Biochemist: A tryptophan sits beside a second tryptophan in a loop of this site. The target is a DUF6504 domain-containing protein from Chloroflexota, possibly one domain of it.

The target reads: MTRLLQPAERITVDLEDGAPVRFVWRGRDHRVLYLVNRWRADAEWWRVRQWREHYKLITDSGLLLVIYYDLSREAWYVQQVYD

The starting design, a 94-residue helical minibinder, reads: SLAAARALLEEMVDELVRRYEASSSLDEFKREIRRVFDEYEDRLQAIPGFSASEIEKNRNFLLKDIERSGFDEDQVLSYLVLFRDNLLDLAAAN

Structural biologist: That pair is the target's W45 and W46, and the rest of the site is strands and loops. Every structure and outcome here is a model's prediction, untested by experiment. Swaps are always in the binder, and each mutant is compared with its parent, the best design so far.

Biochemist: What does E10->S do in helix 1?

Structural biologist: E10 rests against target Q6, with a backbone hydrogen bond to it. The swap is predicted to boost binding, so this mutant becomes the parent. Serine keeps those contacts and adds a hydrogen bond to Q6, probably because its short hydroxyl side chain suits the nearby amide.

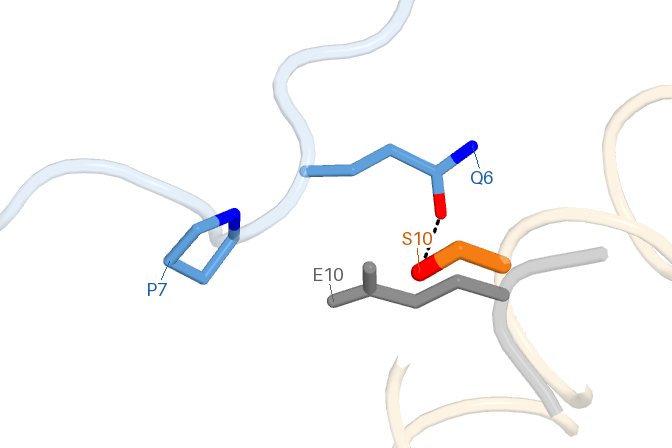
E10->S beside target Q6 and P7, with the old side chain gray, the new one orange and target residues blue. Here and below, any dashes link polar atoms that lie close in one sampled model; only those that persist from model to model count as bonds in the text.

Biochemist: And L82->Y, in helix 4?

Structural biologist: L82 lies against target Q50 and R52. The mutant is computed to be unfavorable. Tyrosine also reaches target A41, A43 and W51, and hydrogen-bonds to the backbone of Q50 and W51. Those gains don't explain the result, though the ring may be too bulky here.

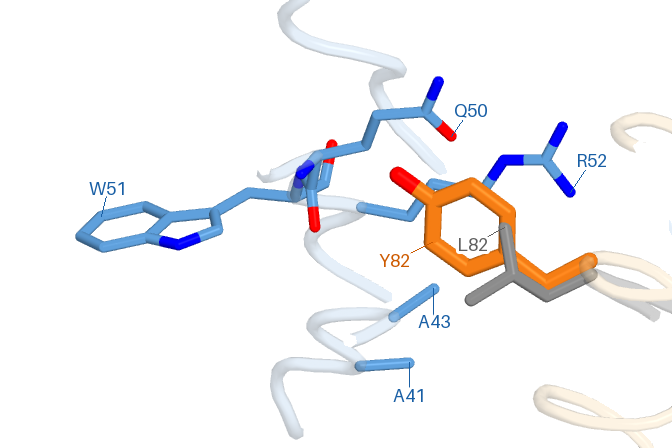
L82->Y with target A41, A43, Q50, W51 and R52.

Biochemist: How about L62->F together with R84->I?

Structural biologist: L62, in helix 3, has no stable target contact, while R84, in helix 4, hydrogen-bonds to target Q6 and the backbone of L5. The pair is predicted to be harmful. Neither new residue holds on to the target. Losing arginine's hydrogen bonds is a plausible cause, but the swaps aren't separated.

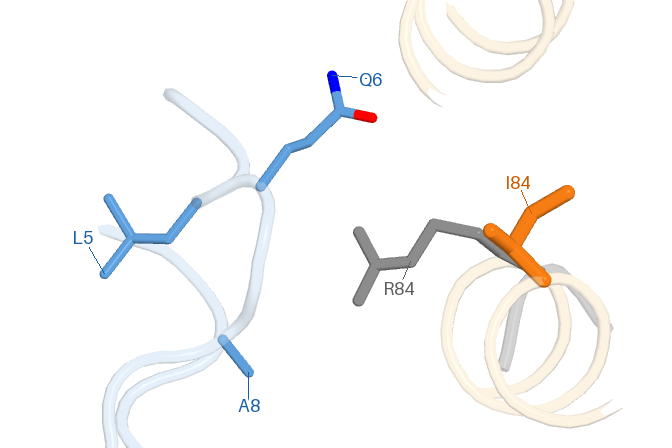
R84->I with target L5, Q6 and A8.

Biochemist: What about R84->M alone?

Structural biologist: It replaces the same link to target L5 and Q6, and it is predicted to diminish binding. Methionine only grazes Q6. It is long and flexible like arginine, so the missing polar tip seems to matter.

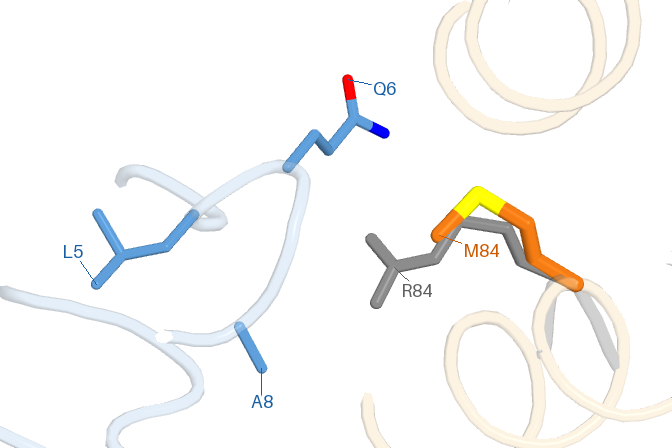
R84->M with target L5, Q6 and A8.

Biochemist: And an aromatic there, R84->Y?

Structural biologist: Again the arginine bonded to target L5 and Q6 goes. The calculation strongly disfavors this mutant. It yields no reliable bound arrangement, so I can't describe new contacts. Perhaps a rigid ring cannot fit while aiming its hydroxyl at Q6.

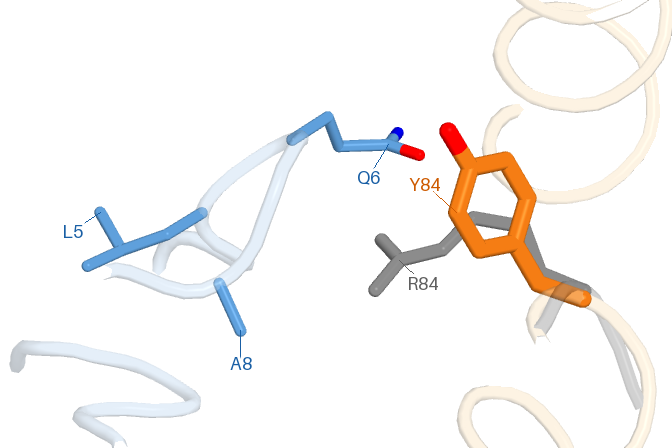
R84->Y, laid onto the parent's pose, with target L5, Q6 and A8.

Biochemist: What happens with S78->Q in helix 4?

Structural biologist: S78 hydrogen-bonds to target W39 and H54 and nestles against the histidine. The swap is predicted to be severely damaging. Glutamine keeps the W39 bond and touches target A41, but loses H54, while binder R68 loses its bond to the target's D42 backbone. The spacing probably suits only a short polar side chain.

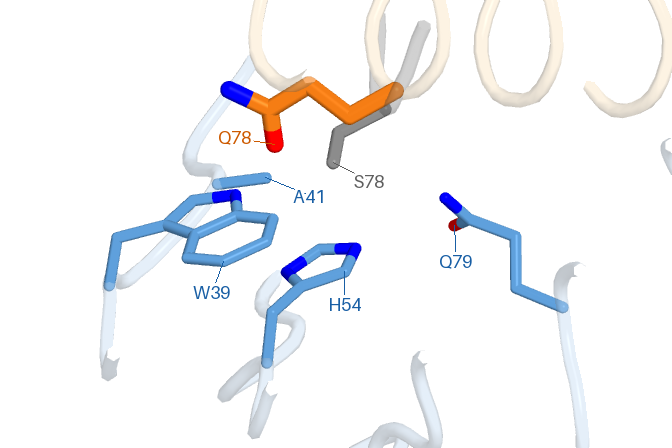
S78->Q with target W39, A41, H54 and Q79.

Biochemist: How does F61->Y fare with L82->I?

Structural biologist: F61, in helix 3, leans on target W45 and W46, and L82 on target Q50 and R52. This mutant is favored by the calculation and becomes the parent, carrying S10, Y61 and I82. Tyrosine keeps both tryptophan contacts and hydrogen-bonds to the W45 backbone. Isoleucine keeps leucine's partners and adds target A43 and W46. Both look like small refinements of fit, but neither can take the credit alone.

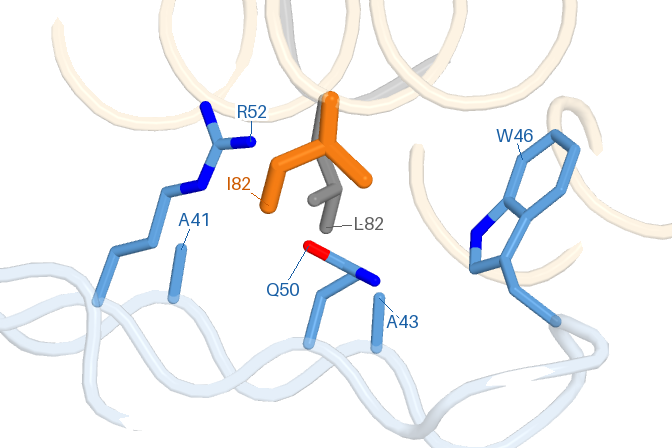
L82->I with target A41, A43, W46, Q50 and R52.

Biochemist: On that parent, what does R84->L do?

Structural biologist: R84 here lies along target Q6 and hydrogen-bonds to it and the L5 backbone. The swap is computed to be unfavorable. Leucine still touches Q6 but cannot hydrogen-bond through its side chain, which suggests that nonpolar contact is no substitute.

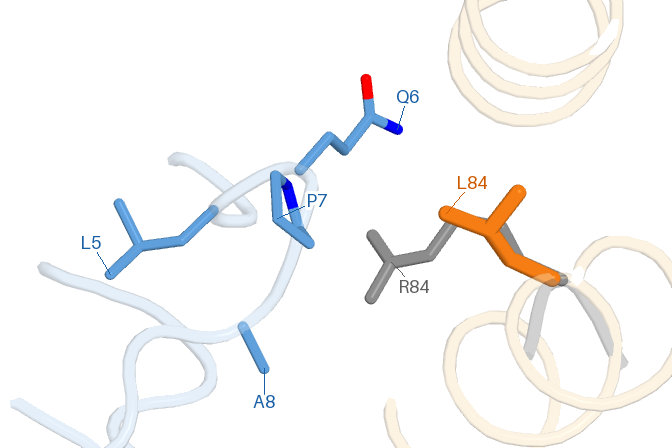
R84->L with target L5, Q6, P7 and A8.

Biochemist: And V81->M, in helix 4?

Structural biologist: V81 sits against target L4 and Q79. Methionine is predicted to diminish binding. It has the same partners, but binder I82 loses target W46 and binder K64 loses target W45. The longer side chain may nudge the binder out of position.

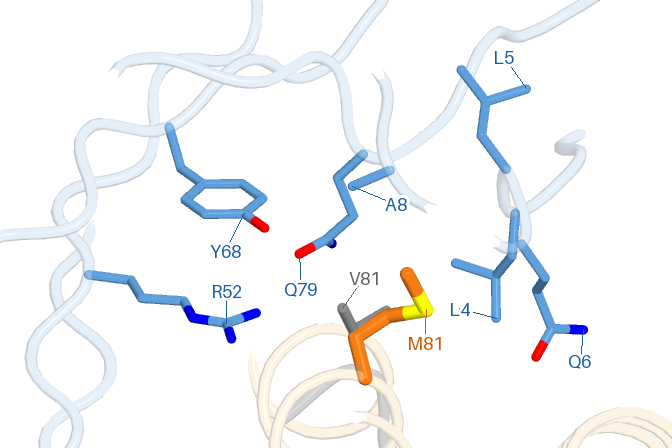
V81->M with target L4, L5, Q6, A8, R52, Y68 and Q79.

Biochemist: What if R68->K accompanies V81->M?

Structural biologist: R68, in helix 3, hydrogen-bonds to the target's D42 backbone and forms a salt bridge with E44, and V81 meets target L4 and Q79. The combination is predicted to be harmful. Lysine keeps the backbone bond without the salt bridge, and methionine additionally reaches target A8. Since V81->M is disfavored alone, lysine need not be responsible.

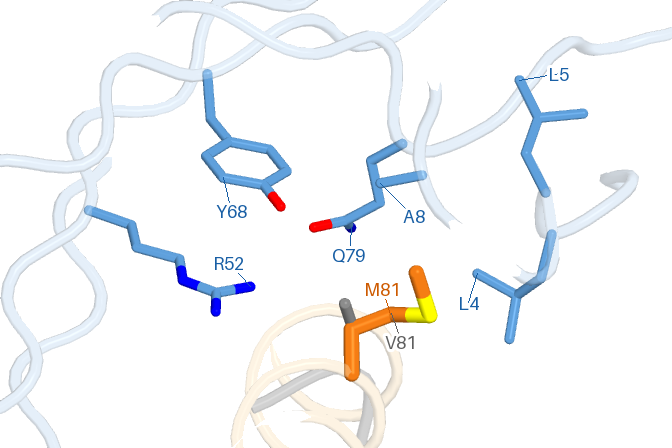
V81->M, from the double mutant, with target L4, L5, A8, R52, Y68 and Q79.

Biochemist: What about reversing a charge with R84->E?

Structural biologist: The outgoing arginine engages target Q6 and the L5 backbone. The swap is predicted to be tolerated, about level with the parent, which stays. Glutamate loses L5 but still hydrogen-bonds to Q6, unlike isoleucine, methionine or leucine. I infer that this bond matters more than positive charge, since glutamine's amide can both donate and accept.

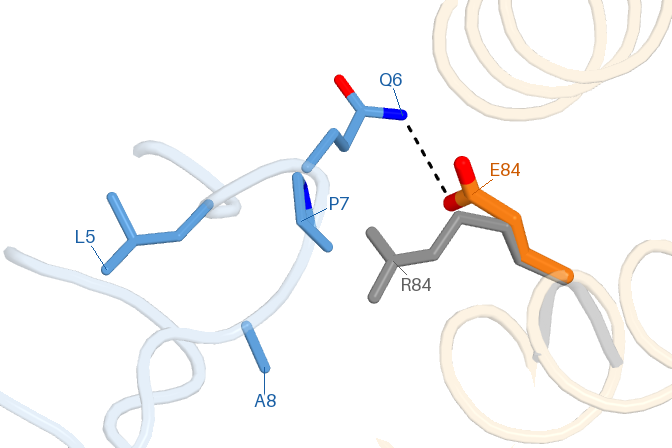
R84->E with target L5, Q6, P7 and A8.

Biochemist: What comes of L62->Y?

Structural biologist: L62 just brushes target W46 in this parent. The calculation disfavors the swap. Tyrosine finds no lasting target contact, and binder Y61 and K64 lose interactions with target W45. A larger ring might disturb how helix 3 sits, though that is a guess.

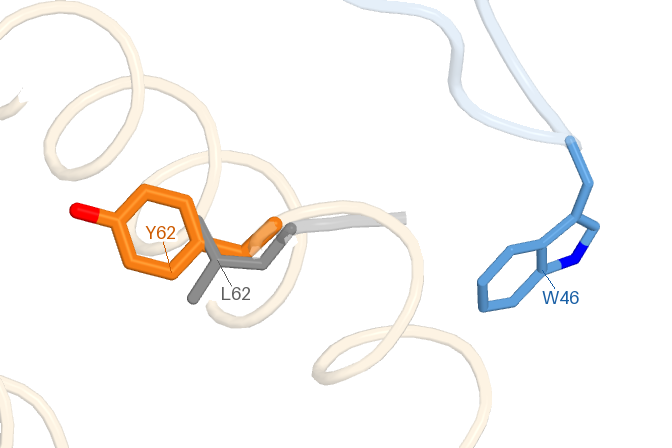
L62->Y with target W46.

Biochemist: And R68->K with L77->Y?

Structural biologist: R68 holds the target's D42 backbone and E44, while L77, in helix 4, only skims target T2, Q79 and Q80. Together the swaps are predicted to be harmless but no advance, so neither is kept. Lysine again retains just the backbone bond, and tyrosine settles against T2 and Q80. Either both matter little or a gain offsets a loss.

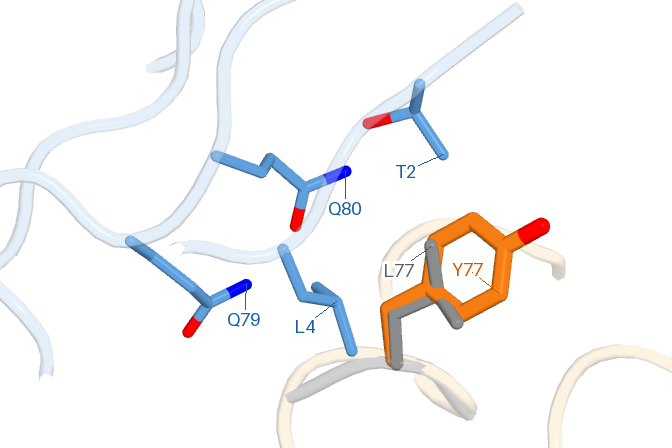
L77->Y with target T2, L4, Q79 and Q80.

Biochemist: How does N58->R combine with V81->M?

Structural biologist: N58, in helix 3, touches target W46, and V81 touches target L4 and Q79. This mutant is computed to be unfavorable. Arginine shifts to target W45, and methionine keeps valine's partners. V81->M could account for the decline, so arginine's own effect is unclear.

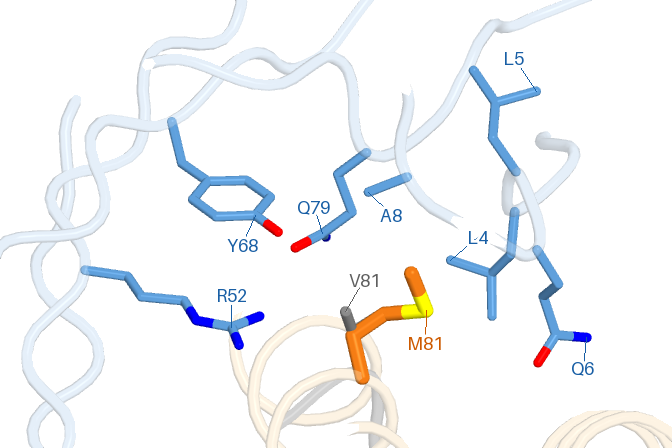
V81->M with target L4, L5, Q6, A8, R52, Y68 and Q79.

Biochemist: What about Y61->R with I82->F?

Structural biologist: Y61 lies on both target tryptophans and bonds to the W45 backbone, while I82 meets target A43, W46, Q50 and R52. The pair is predicted to be damaging. Arginine makes only glancing contact with the loop. Phenylalanine spreads onto target A41, D42 and W51 but leaves W46. Weaker tryptophan packing may be the cause, and the result echoes L82->Y, but neither swap is isolated.

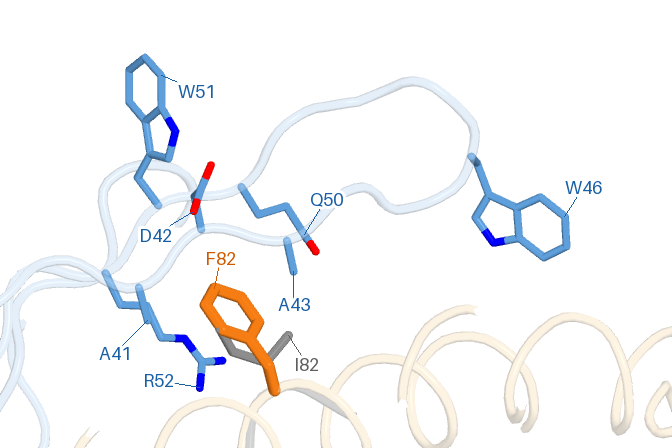
I82->F with target A41, D42, A43, W46, Q50, W51 and R52.

Biochemist: And S10->E plus N86->Y?

Structural biologist: S10 hydrogen-bonds to target Q6, and N86, in helix 4, rests on target W46 and Q50. The mutant is predicted to diminish binding sharply. Glutamate returns to its original Q6 contacts, and tyrosine moves onto target W45, which binder Y61 no longer hydrogen-bonds to. Undoing E10->S probably costs something, and the ring may crowd the loop, but their shares are unknown.

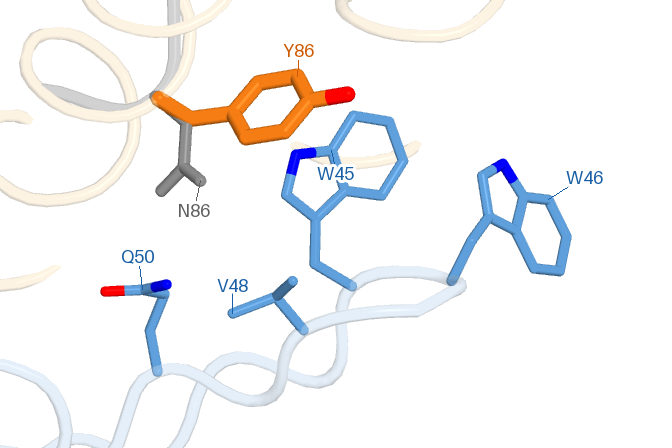
N86->Y with target W45, W46, V48 and Q50.

Biochemist: What does R84->E do alongside D89->E?

Structural biologist: R84 bonds to target L5 and Q6, and D89, in helix 4, forms a salt bridge with target R73. The pair is computed to be neutral, and the parent stands. E84 hydrogen-bonds to Q6 and E89 keeps the salt bridge, so either acid length seems able to reach that flexible arginine.

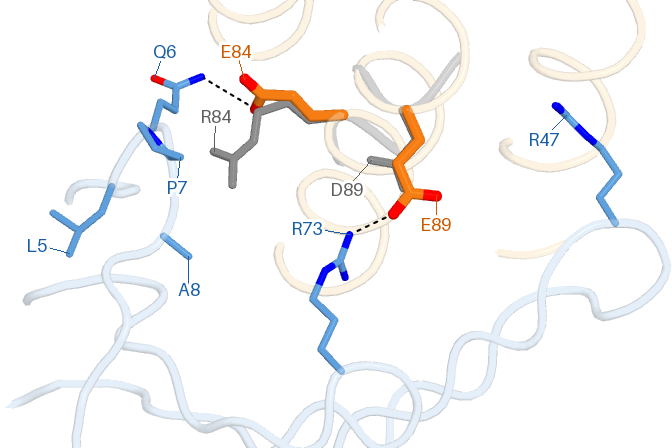
R84->E and D89->E with target L5, Q6, P7, A8, R47 and R73.

Biochemist: How about E73->K in helix 4?

Structural biologist: Binder E73 scarcely meets target T2. The swap is predicted to be harmful. Lysine is equally remote, so direct contacts don't explain it. Neighboring binder D74 loses its hydrogen bond to target N37 and gains one to target Y82, hinting at an indirect effect.

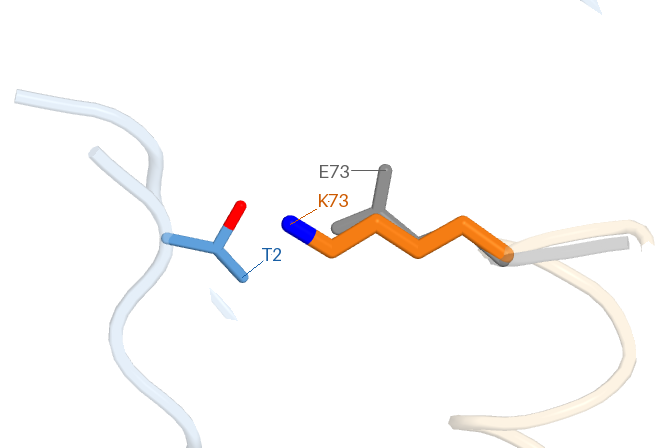
E73->K with target T2.

Biochemist: And V13->W in helix 1?

Structural biologist: V13 has only faint contact with target L4 and Q6. Tryptophan is disfavored by the calculation. It reaches L4, but binder V81 loses that contact and binder D14 loses its hydrogen bond to Q6. The ring appears to displace existing interactions.

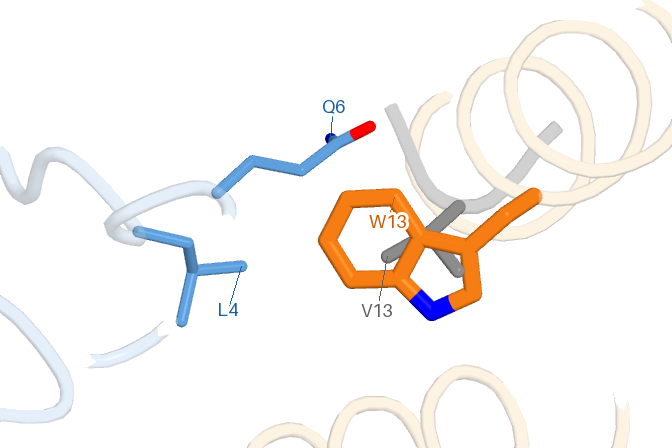
V13->W with target L4 and Q6.

Biochemist: Which design comes out best overall?

Structural biologist: The one carrying E10->S, F61->Y and L82->I. It is predicted to bind far better than the start, with a confidently modelled interface.

Its sequence is: SLAAARALLSEMVDELVRRYEASSSLDEFKREIRRVFDEYEDRLQAIPGFSASEIEKNRNYLLKDIERSGFDEDQVLSYLVIFRDNLLDLAAAN

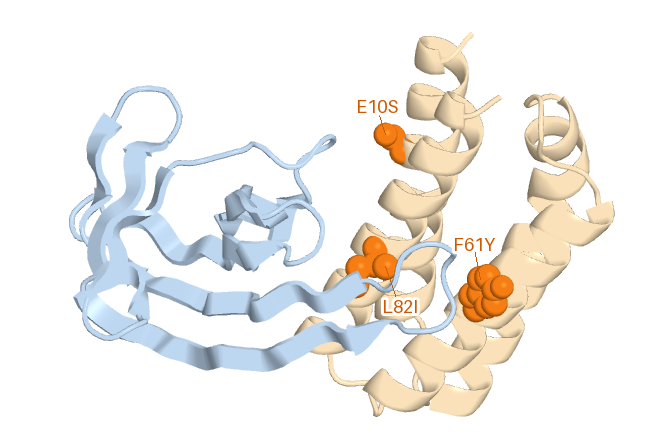
The final complex, with the target pale blue, the binder pale orange and side chains that differ from the start as orange spheres.

Biochemist: So what does this target want from a binder?

Structural biologist: The predictions favor hydrogen-bonding partners around target Q6: serine at binder position 10, and arginine or glutamate at 84, with D14 also contributing a bond. Along helix 4, they favor a small serine at 78 for target W39 and H54, compact valine at 81 for target L4 and Q79, and a branched aliphatic residue at 82. They also favor tyrosine at 61 against the target's tryptophan pair, though its benefit appears only together with I82. Binder D74, D85 and D89 form modelled salt bridges with target K56, R52 and R73, but only 89 is varied, and it accepts glutamate.

The calculations argue against nonpolar or aromatic residues at 84, longer side chains at 78 and 81, lysine at 73, and bulky rings at 13, 62 and 82, with 86 suspect too. Here they favor close fit and well-placed hydrogen bonds over added bulk.